# Designing a minibinder for a LAGLIDADG homing endonuclease domain

The target is a homing endonuclease LAGLIDADG domain-containing protein from a marine sediment metagenome.

Target sequence: MCIEAYAAALLDGEGHIRVQSGANFGLDIIFGMSDREPLDLLASKWGGNVLTPASQVTRTGRRMHRWIISGSYAIAFLEDVRPWVQGKAKQVELALKYPLTGSKGRRGNKLPLEVFEARRQIGSRLRELRAVR

Starting binder: GARERAARRARRRRKRRLARRLLNNVAASGPVRAMSPDRRRRFLRSFFRFLAKVMGLPPDDLDALFDEFERRQAAA

A model of the two together, with the target as the first chain:
């Protein structure tokens, strides 16, 4: 059984790919679901934790669970699921162009201008692709 | 009680809908579309069993759901 095909199908239906606005324009992949089990499986392969914030509930009052993966870990996730993604294929290809810089931005050092602009442009393009839906 | 039984049915219905949606998404993916018909059927059946295990769906539901999926694919 290919866990990557499963994760891609889940990304197509339940996932959000975005670049944060502000700071270093971090890349995030975010899943929010009322069922925890699908997210626990993702965490088991790609790491991270499934969170159940007390203040987050669904429209029907069920608890909302979240799984978030960021930065280089988000890129690795996208590379693994890339062959199987259908609905969000354009978003995945765009996000894979996200420039990683390692630790250069950690100490408040400015990102190179071209990296900053590339991240911003990718974020803007991702918002456009989501809005078309 | 009656409330607990209704809640279990609702969760099962939600999980069946999710499994069906995920199966449809995988079936539409490039790699699966490139498979021979026999290989595709075997892959999708195995994938559906995996989904049902992850979702905790009853075994009796699995065969009916996959048969329904196959009928829909044949009609398309």
């Amino acid at each position: 059984m290919c866990i990557e095909a499963y994760a891609a199908a889940l990304l197509d239906g339940e996932g959000h790919i975005r670049v944060q606005s502000g700071a270093n324009f971090g890349l995030d992949i975010i899943f929010g679901m009322s069922d925890r089990e699908p997210l626990d499986l993702l965490a088991s392969k790609w790491g991270g934790n499934v969170l159940t914030p007390a203040s987050q509930v669904t429209r029907t009052g069920r608890r909302m669970h979240r799984w978030i993966i960021s930065g280089s870990y988000a890129i690795a996730f996208l590379e693994d699921v890339r062959p199987w993604v259908q609905g969000k294929a354009k978003q995945v290809e765009l996000a894979l162009k996200y420039p990683l810089t390692g630790s250069k931005g950690r100490r408040g050092n400015k990102l190179p201008l071209e990296v900053f602009e590339a991240r911003r442009q990718i974020g803007s393009r991702l918002r456009e692709l989501r809005a078309v839906r | 009680g009656a409330r607990e039984r209704a809640a279990r049915r609702a969760r099962r219905r939600r999980k069946r809908r999710l499994a069906r949606r995920l199966l449809n998404n995988v079936a539409a993916s490039g790699p699966v579309r490139a498979m021979s018909p026999d290989r595709r059927r075997r892959f999708l059946r195995s994938f559906f069993r995996f989904l049902a295990k992850v979702m905790g769906l009853p075994p009796d539901d699995l065969d009916a759901l996959f048969d329904e999926f196959e009928r829909r694919q044949a009609a398309a």

Every structure and effect on binding here is a computed prediction, not a measurement.

## 1. Asp38→Gly + Gly56→Gln + Ala76→Gln

Where does this variant land relative to the starting binder, our first baseline?

Prediction: Above it, so it becomes the baseline. In a binder loop, Gln56 brushes the target's Glu37, while positions 38 and 76 make no lasting contact before or after. On binder helix 3, Phe47 gains the target's Cys2, and Phe50 trades Met1 for Cys2 and Ile3. No single swap can take the credit.

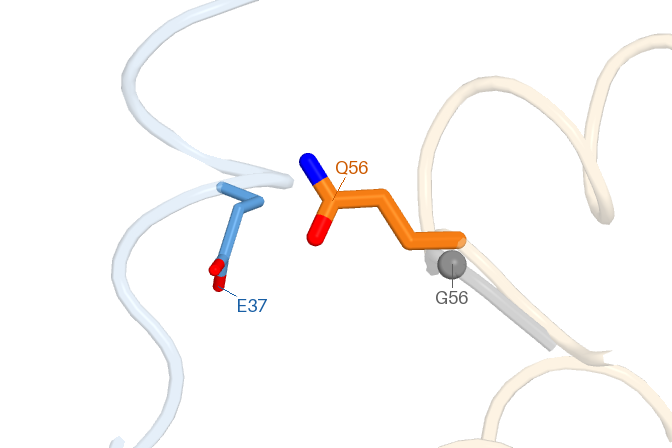
Gly56→Gln beside the target's Glu37, with the old side chain gray, the new one orange and target residues blue. Only one of the repeated predictions is pictured each time, with dashes for its possible hydrogen bonds; the discussion ignores those that don't recur across predictions.

## 2. Leu51→Tyr

Does this swap compromise binding?

Prediction: Yes, severely. Either side chain on helix 3 rests against the target's Tyr6, but with tyrosine the binder's neighboring Phe50 loses the target's Cys2 and Ile3. The larger, polar-tipped ring probably crowds this hydrophobic patch. Leu51 stays.

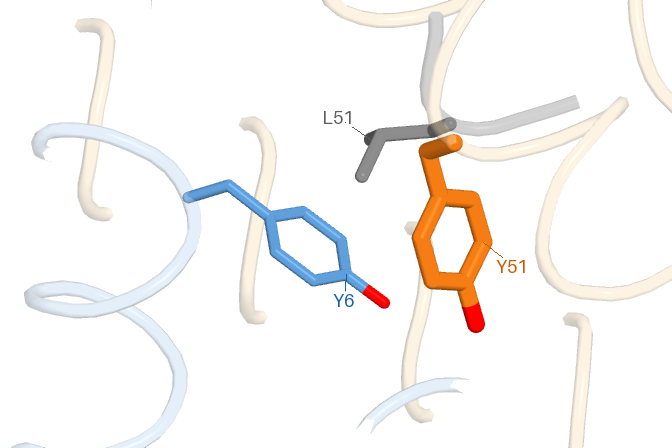
Leu51→Tyr with the target's Tyr6.

## 3. Met55→Gln

Does this variant retain less affinity than the baseline?

Prediction: No, it holds more and becomes the baseline. Methionine on helix 3 has no lasting target contact, whereas glutamine hydrogen-bonds to the target's Tyr6. The binder's Asn25 also gains hydrogen bonds to the target's Gln86, and Gln56 settles against Glu37, though Ser29 leaves Trp84. A neutral amide seems well suited to Tyr6, whose hydroxyl can donate or accept a hydrogen bond.

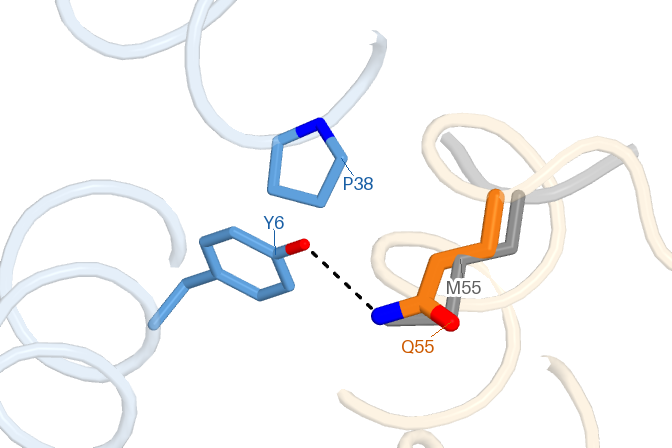
Met55→Gln with the target's Tyr6 and Pro38.

## 4. Ser29→Ala + Phe47→Met + Glu68→Ala

Where does this combination land relative to the baseline?

Prediction: Far below it. Loop residue 29 gives up its backbone hydrogen bond to the target's Gln86 and leans on Trp84. On helix 3, Met47 keeps the target's Cys2 and Tyr6 but loses Ala5, while position 68 stays out of contact. The binder's Asn25 also loses its hydrogen bonds to the target's Asp12 and Gln86. Both packing and polar pairing may matter here.

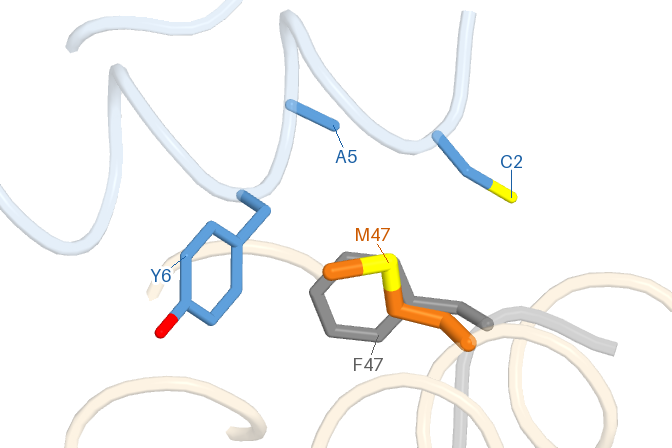
Phe47→Met with the target's Cys2, Ala5 and Tyr6.

## 5. Ala28→Gly + Ser29→Ala + Leu51→Ile

Do these swaps compromise binding?

Prediction: No, they strengthen it, and this is the new baseline. Gly28, ending helix 1, grazes the target's Gln86 as alanine does. Ala29 keeps the backbone hydrogen bond to Gln86, and Ile51 still meets the target's Tyr6. Such similar contacts do not explain the gain, but Ser29→Ala is evidently tolerable in this company.

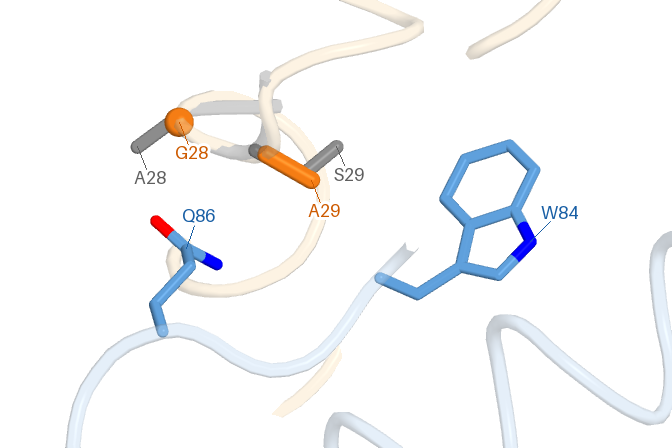
Ser29→Ala and Ala28→Gly with the target's Trp84 and Gln86.

## 6. Leu18→Arg

Does this variant retain less affinity than the baseline?

Prediction: Yes, it retains less. Arginine on helix 1 keeps leucine's contact with the target's Met33 and adds a salt bridge to Asp35, but the binder's Lys15 loses its bridge to the target's Glu37. One ion pair may simply replace another, at the cost of leucine's hydrophobic fit.

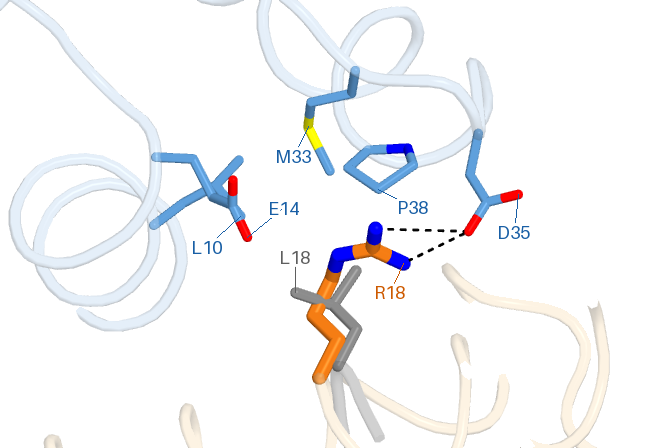
Leu18→Arg with the target's Met33 and Asp35.

## 7. Lys15→Arg + Asn25→His + Gln55→Met

Where does this variant fall against the baseline?

Prediction: Below it. On helix 1, Arg15 bridges to the target's Asp35 as well as Glu37, and His25 preserves the hydrogen bonds to Asp12 and Gln86. However, Met55 gives up the hydrogen bond to the target's Tyr6, and Ala29 loses its bond to Gln86. Undoing the helpful Met55→Gln swap is a plausible cause, though it is not isolated here.

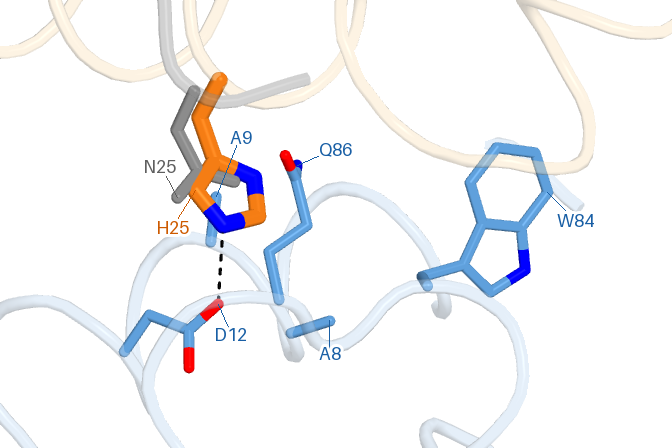
Asn25→His with the target's Ala9, Asp12 and Gln86.

## 8. Phe47→Tyr

Is binding compromised by this added hydroxyl?

Prediction: Yes, it is. Tyr47 keeps the target's Ala5 and Tyr6 and reaches Cys2. Meanwhile the binder's Val26 moves from Ala5 to the target's Trp84, and Ala29 loses its hydrogen bond to Gln86. The hydroxyl finds no hydrogen-bond partner on the target, so this site probably prefers a plain nonpolar ring.

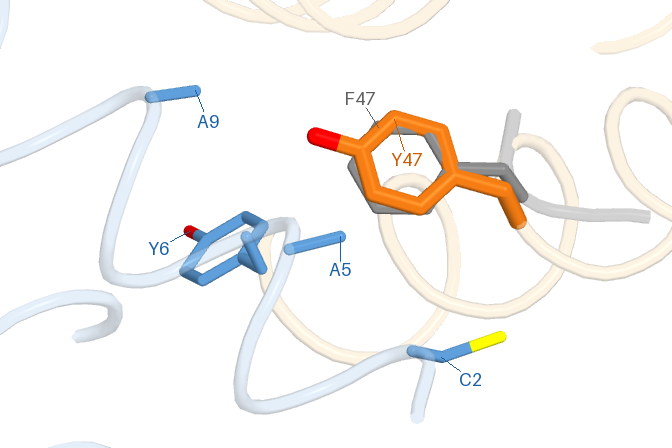
Phe47→Tyr with the target's Cys2, Ala5 and Tyr6.

## 9. Arg14→Trp + Leu18→Ile + Arg21→Ala

Does this variant hold less affinity than the baseline?

Prediction: Yes, less. Helix 1 loses the salt bridges from Arg14 to the target's Asp35, from Arg21 to Glu14 and from the unchanged Lys15 to Glu37. Trp14 only skims the target's Ser34 and Asp35, and Ile18 leaves Met33. Removing positive charge opposite an acidic surface is a likely cost.

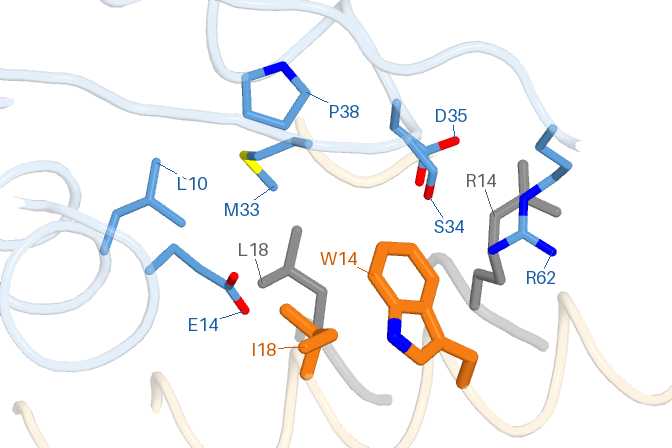
Arg14→Trp and Leu18→Ile with the target's Glu14, Met33, Ser34 and Asp35.

## 10. Leu22→Gly

Where does this variant land relative to the baseline?

Prediction: Far below it. Leu22 on helix 1 nestles among the target's Tyr6, Ala9 and Leu10, whereas glycine scarcely reaches Ala9. The swap presumably empties a hydrophobic site, and glycine's flexibility may also loosen the helix.

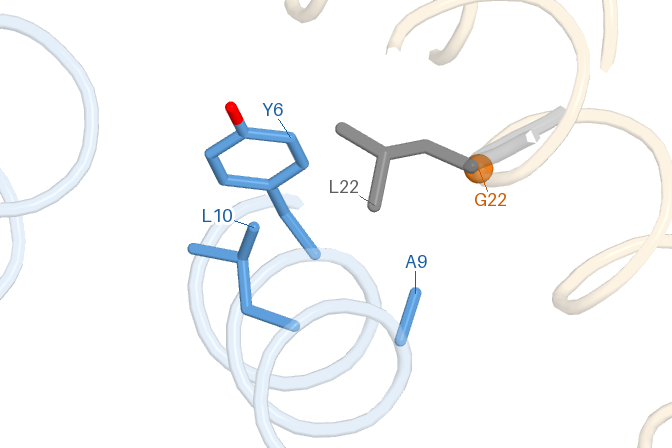
Leu22→Gly with the target's Tyr6, Ala9 and Leu10.

## 11. Gln56→Asn

Does shortening this side chain compromise binding?

Prediction: No, binding is about the same, and the baseline keeps Gln56. The shorter amide only brushes the target's Glu37, where glutamine lies against it, and the binder's Val26 shifts from the target's Ala5 to Trp84. Close contact from this loop position seems to matter little.

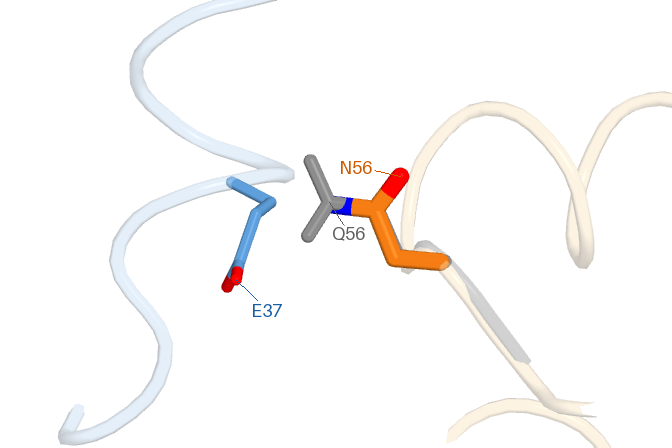
Gln56→Asn with the target's Glu37.

## 12. Arg21→Leu + Ala29→Val + Phe43→Tyr

Does this variant retain less affinity than the baseline?

Prediction: Yes, far less, and it cannot be placed reliably on the target. In the baseline, Arg21 pairs with the target's Glu14, Ala29's backbone bonds to Gln86, and Phe43 on helix 3 covers Met1 and Trp84. Leucine cannot form that salt bridge, but without trustworthy new contacts the cause stays open.

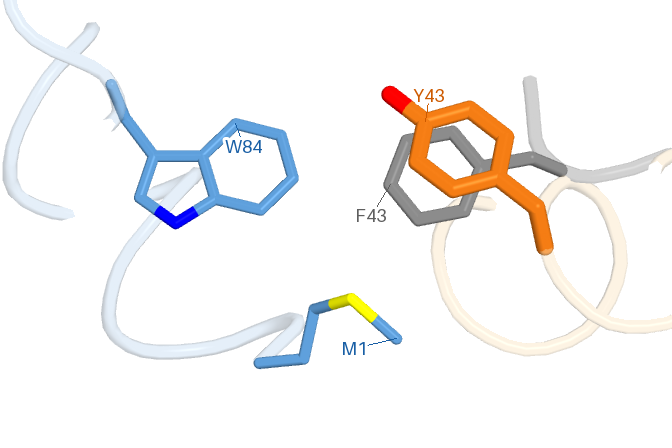
Phe43→Tyr, laid onto the baseline's pose, with the target's Met1 and Trp84.

## 13. Leu18→Asn + Val54→Ile + Gln55→Glu

How does this variant compare with the baseline?

Prediction: It falls below. Asn18 loses the target's Met33. On helix 3, Ile54 adds the target's Glu37 and Pro38 to valine's Tyr6 and Leu41, but Glu55 loses the hydrogen bond to Tyr6 and puts negative charge near Asp35. Repulsion and lost contacts may outweigh the extra packing.

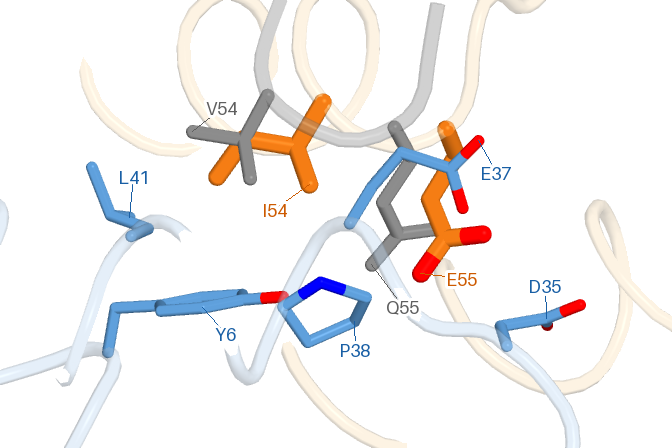
Val54→Ile and Gln55→Glu with the target's Tyr6, Asp35, Glu37, Pro38 and Leu41.

## 14. Arg21→Phe + Asn25→Asp + Phe43→Ile

Is binding compromised here?

Prediction: Yes, severely, and no dependable bound structure emerges. Judging from the baseline, Phe21 cannot pair with the target's Glu14, Asp25 would bring negative charge to the target's Asp12, and Ile43 removes the ring beside Trp84. Any of these could contribute.

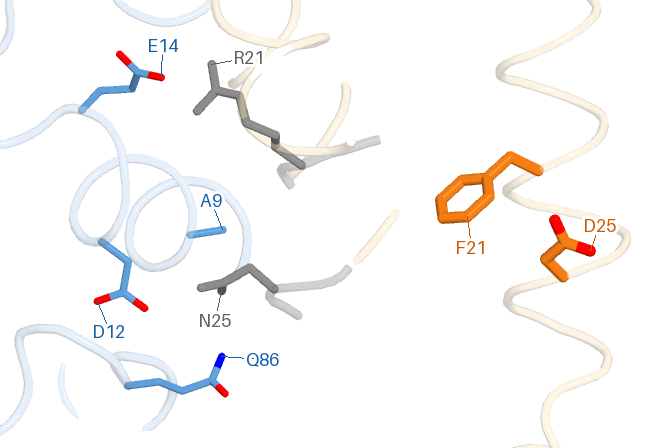
Asn25→Asp and Arg21→Phe, laid onto the baseline's pose, with the target's Asp12, Glu14 and Gln86.

## 15. Lys15→Asn + Asn25→Thr + Val54→Ala

Does this variant keep less affinity than the baseline?

Prediction: Yes, it keeps less. Asn15 loses the salt bridge to the target's Glu37. Thr25 retains the backbone bond to the target's Gln86 but not the side-chain bonds to Asp12 and Gln86, and Ala54 hardly reaches Tyr6 and Leu41. New contacts with the target's Trp84 apparently do not compensate for the shorter side chains.

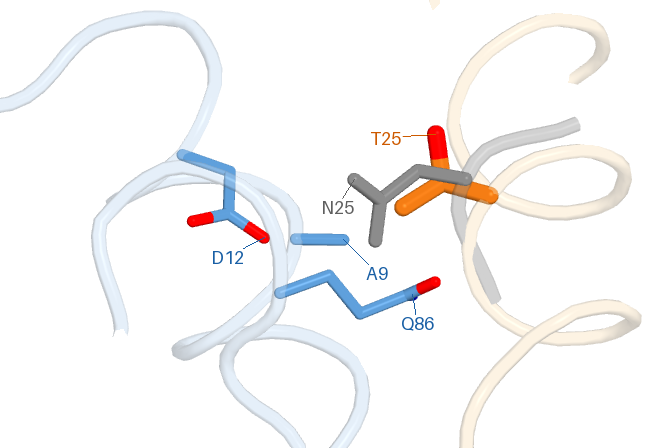
Asn25→Thr with the target's Ala9, Asp12 and Gln86.

## 16. Arg14→Tyr + Leu22→Phe + Gln56→Asn

Where does this combination land against the baseline?

Prediction: Far below it. Tyr14 loses the salt bridge to the target's Asp35, although the binder's Arg11 takes it over, and Lys15 parts from Glu37. Phe22 touches the same target residues as leucine, yet nearby Asn25 loses its side-chain bond to the target's Gln86. Asn56 hydrogen-bonds to Glu37. Since Gln56→Asn alone changes little, suspicion falls on the new aromatic rings.

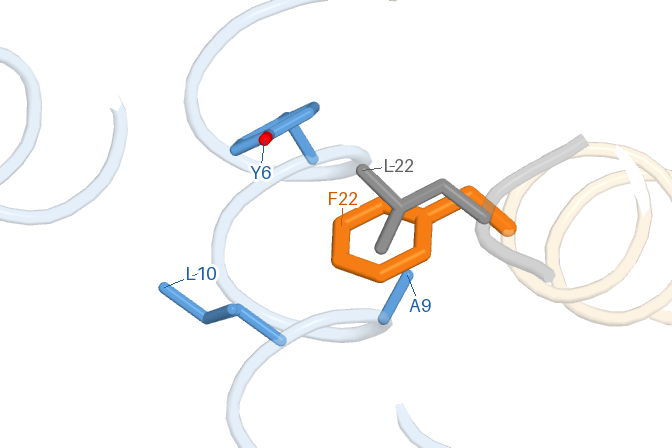
Leu22→Phe with the target's Tyr6, Ala9 and Leu10.

## 17. Arg14→Glu + Phe47→Ala + Val54→Phe

Do these swaps compromise binding?

Prediction: Yes, heavily. Glu14 reverses the charge facing the target's Asp35 and drops out of contact, while Ala47 loses Ala5 and Tyr6. Phe54 spreads onto the target's Glu37 and Pro38, but the binder's Leu22 loses Tyr6, and Lys15 its salt bridge. Added bulk at one position apparently cannot offset the losses elsewhere.

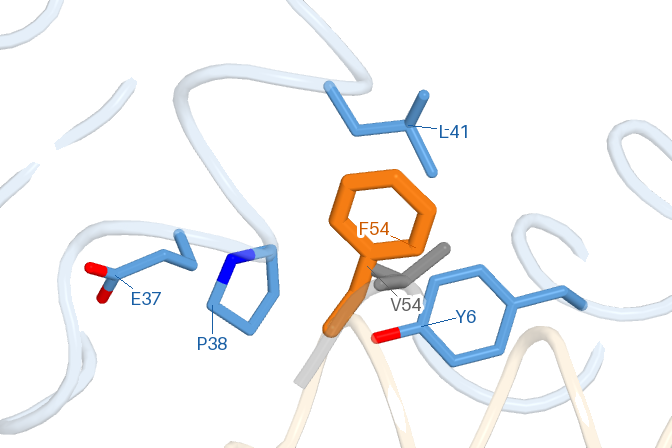
Val54→Phe with the target's Tyr6, Glu37, Pro38 and Leu41.

## 18. Leu18→Ile

Does this isomer retain less affinity than the baseline?

Prediction: Yes, it does. Isoleucine only grazes the target's Met33. The binder's Arg14 gains a hydrogen bond to the target's Ser34, but Lys15 loses Glu37 and Val26 loses Ala5. With size and hydrophobicity essentially unchanged, shape is the likely issue, since isoleucine branches closer to the backbone.

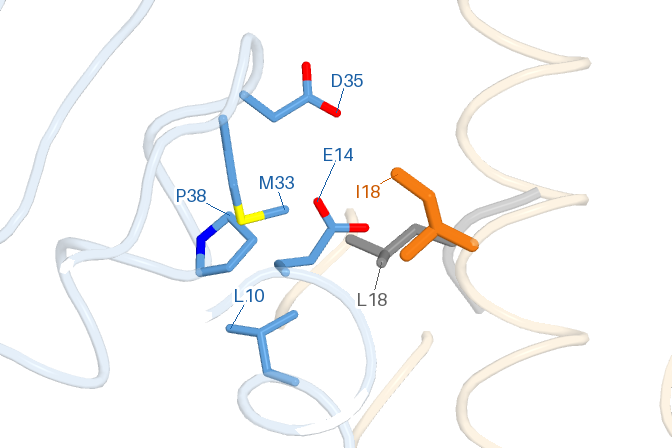
Leu18→Ile with the target's Leu10, Met33 and Asp35.

## 19. Leu18→Ser + Ala29→Val + Phe50→Met

Where does this variant land relative to the baseline?

Prediction: Far below it, with no credible placement on the target. The swaps shrink the side chain facing the target's Met33, add bulk to the loop beside Gln86, and remove the ring lying against Ile3, Tyr6 and Leu41. Their effects cannot be separated.

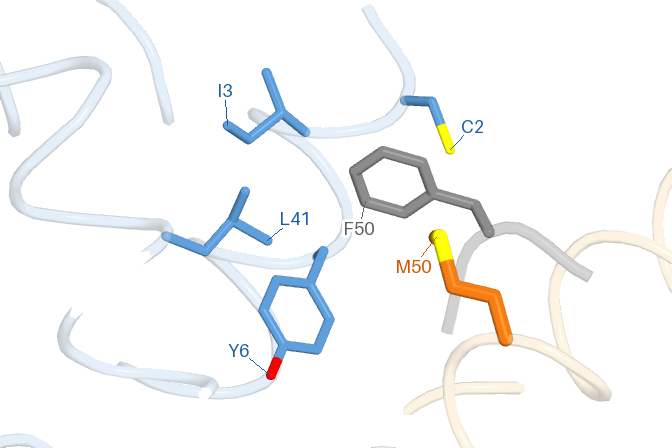
Phe50→Met with the target's Ile3, Tyr6 and Leu41.

## What this target wants from a binder

The best design is variant 5, predicted to bind far better than the start, with a confidently modelled interface. It carries Ala28→Gly + Ser29→Ala + Asp38→Gly + Leu51→Ile + Met55→Gln + Gly56→Gln + Ala76→Gln.

Final binder: GARERAARRARRRRKRRLARRLLNNVAGAGPVRAMSPGRRRRFLRSFFRFIAKVQQLPPDDLDALFDEFERRQAAQ

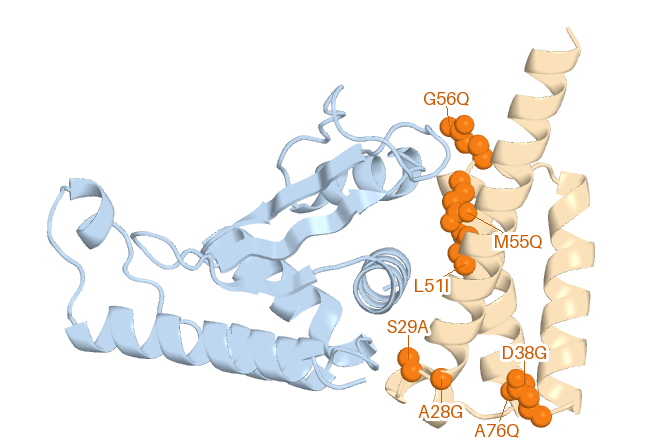
The final complex, with the target pale blue, the binder pale orange and side chains that differ from the start as orange spheres.

The predictions favor a fitted hydrophobic core around the target's Tyr6, built from the binder's Leu22, Phe47, Phe50, Ile51 and Val54. Position 22 needs a substantial nonpolar side chain, 47 prefers phenylalanine and 51 suits an aliphatic one. Leucine fits best at 18, against the target's Met33, while the binder's Pro31 and Phe43 cover the target's Trp84.

Around that core, they favor neutral hydrogen-bonding groups: the binder's Gln55 for the target's Tyr6, and Asn25 for Asp12 and Gln86. Position 56 accepts either amide. The binder's Arg14, Lys15 and Arg21 complement the target's Asp35, Glu37 and Glu14, though these positions are only tested in combinations.

The predictions disfavor tyrosine at binder positions 47 and 51, glycine at 22, and arginine or isoleucine at 18. Less certainly, because other swaps accompany them, they argue against valine at 29, acidic residues at 14, 25 or 55, and stripping positive charge from helix 1.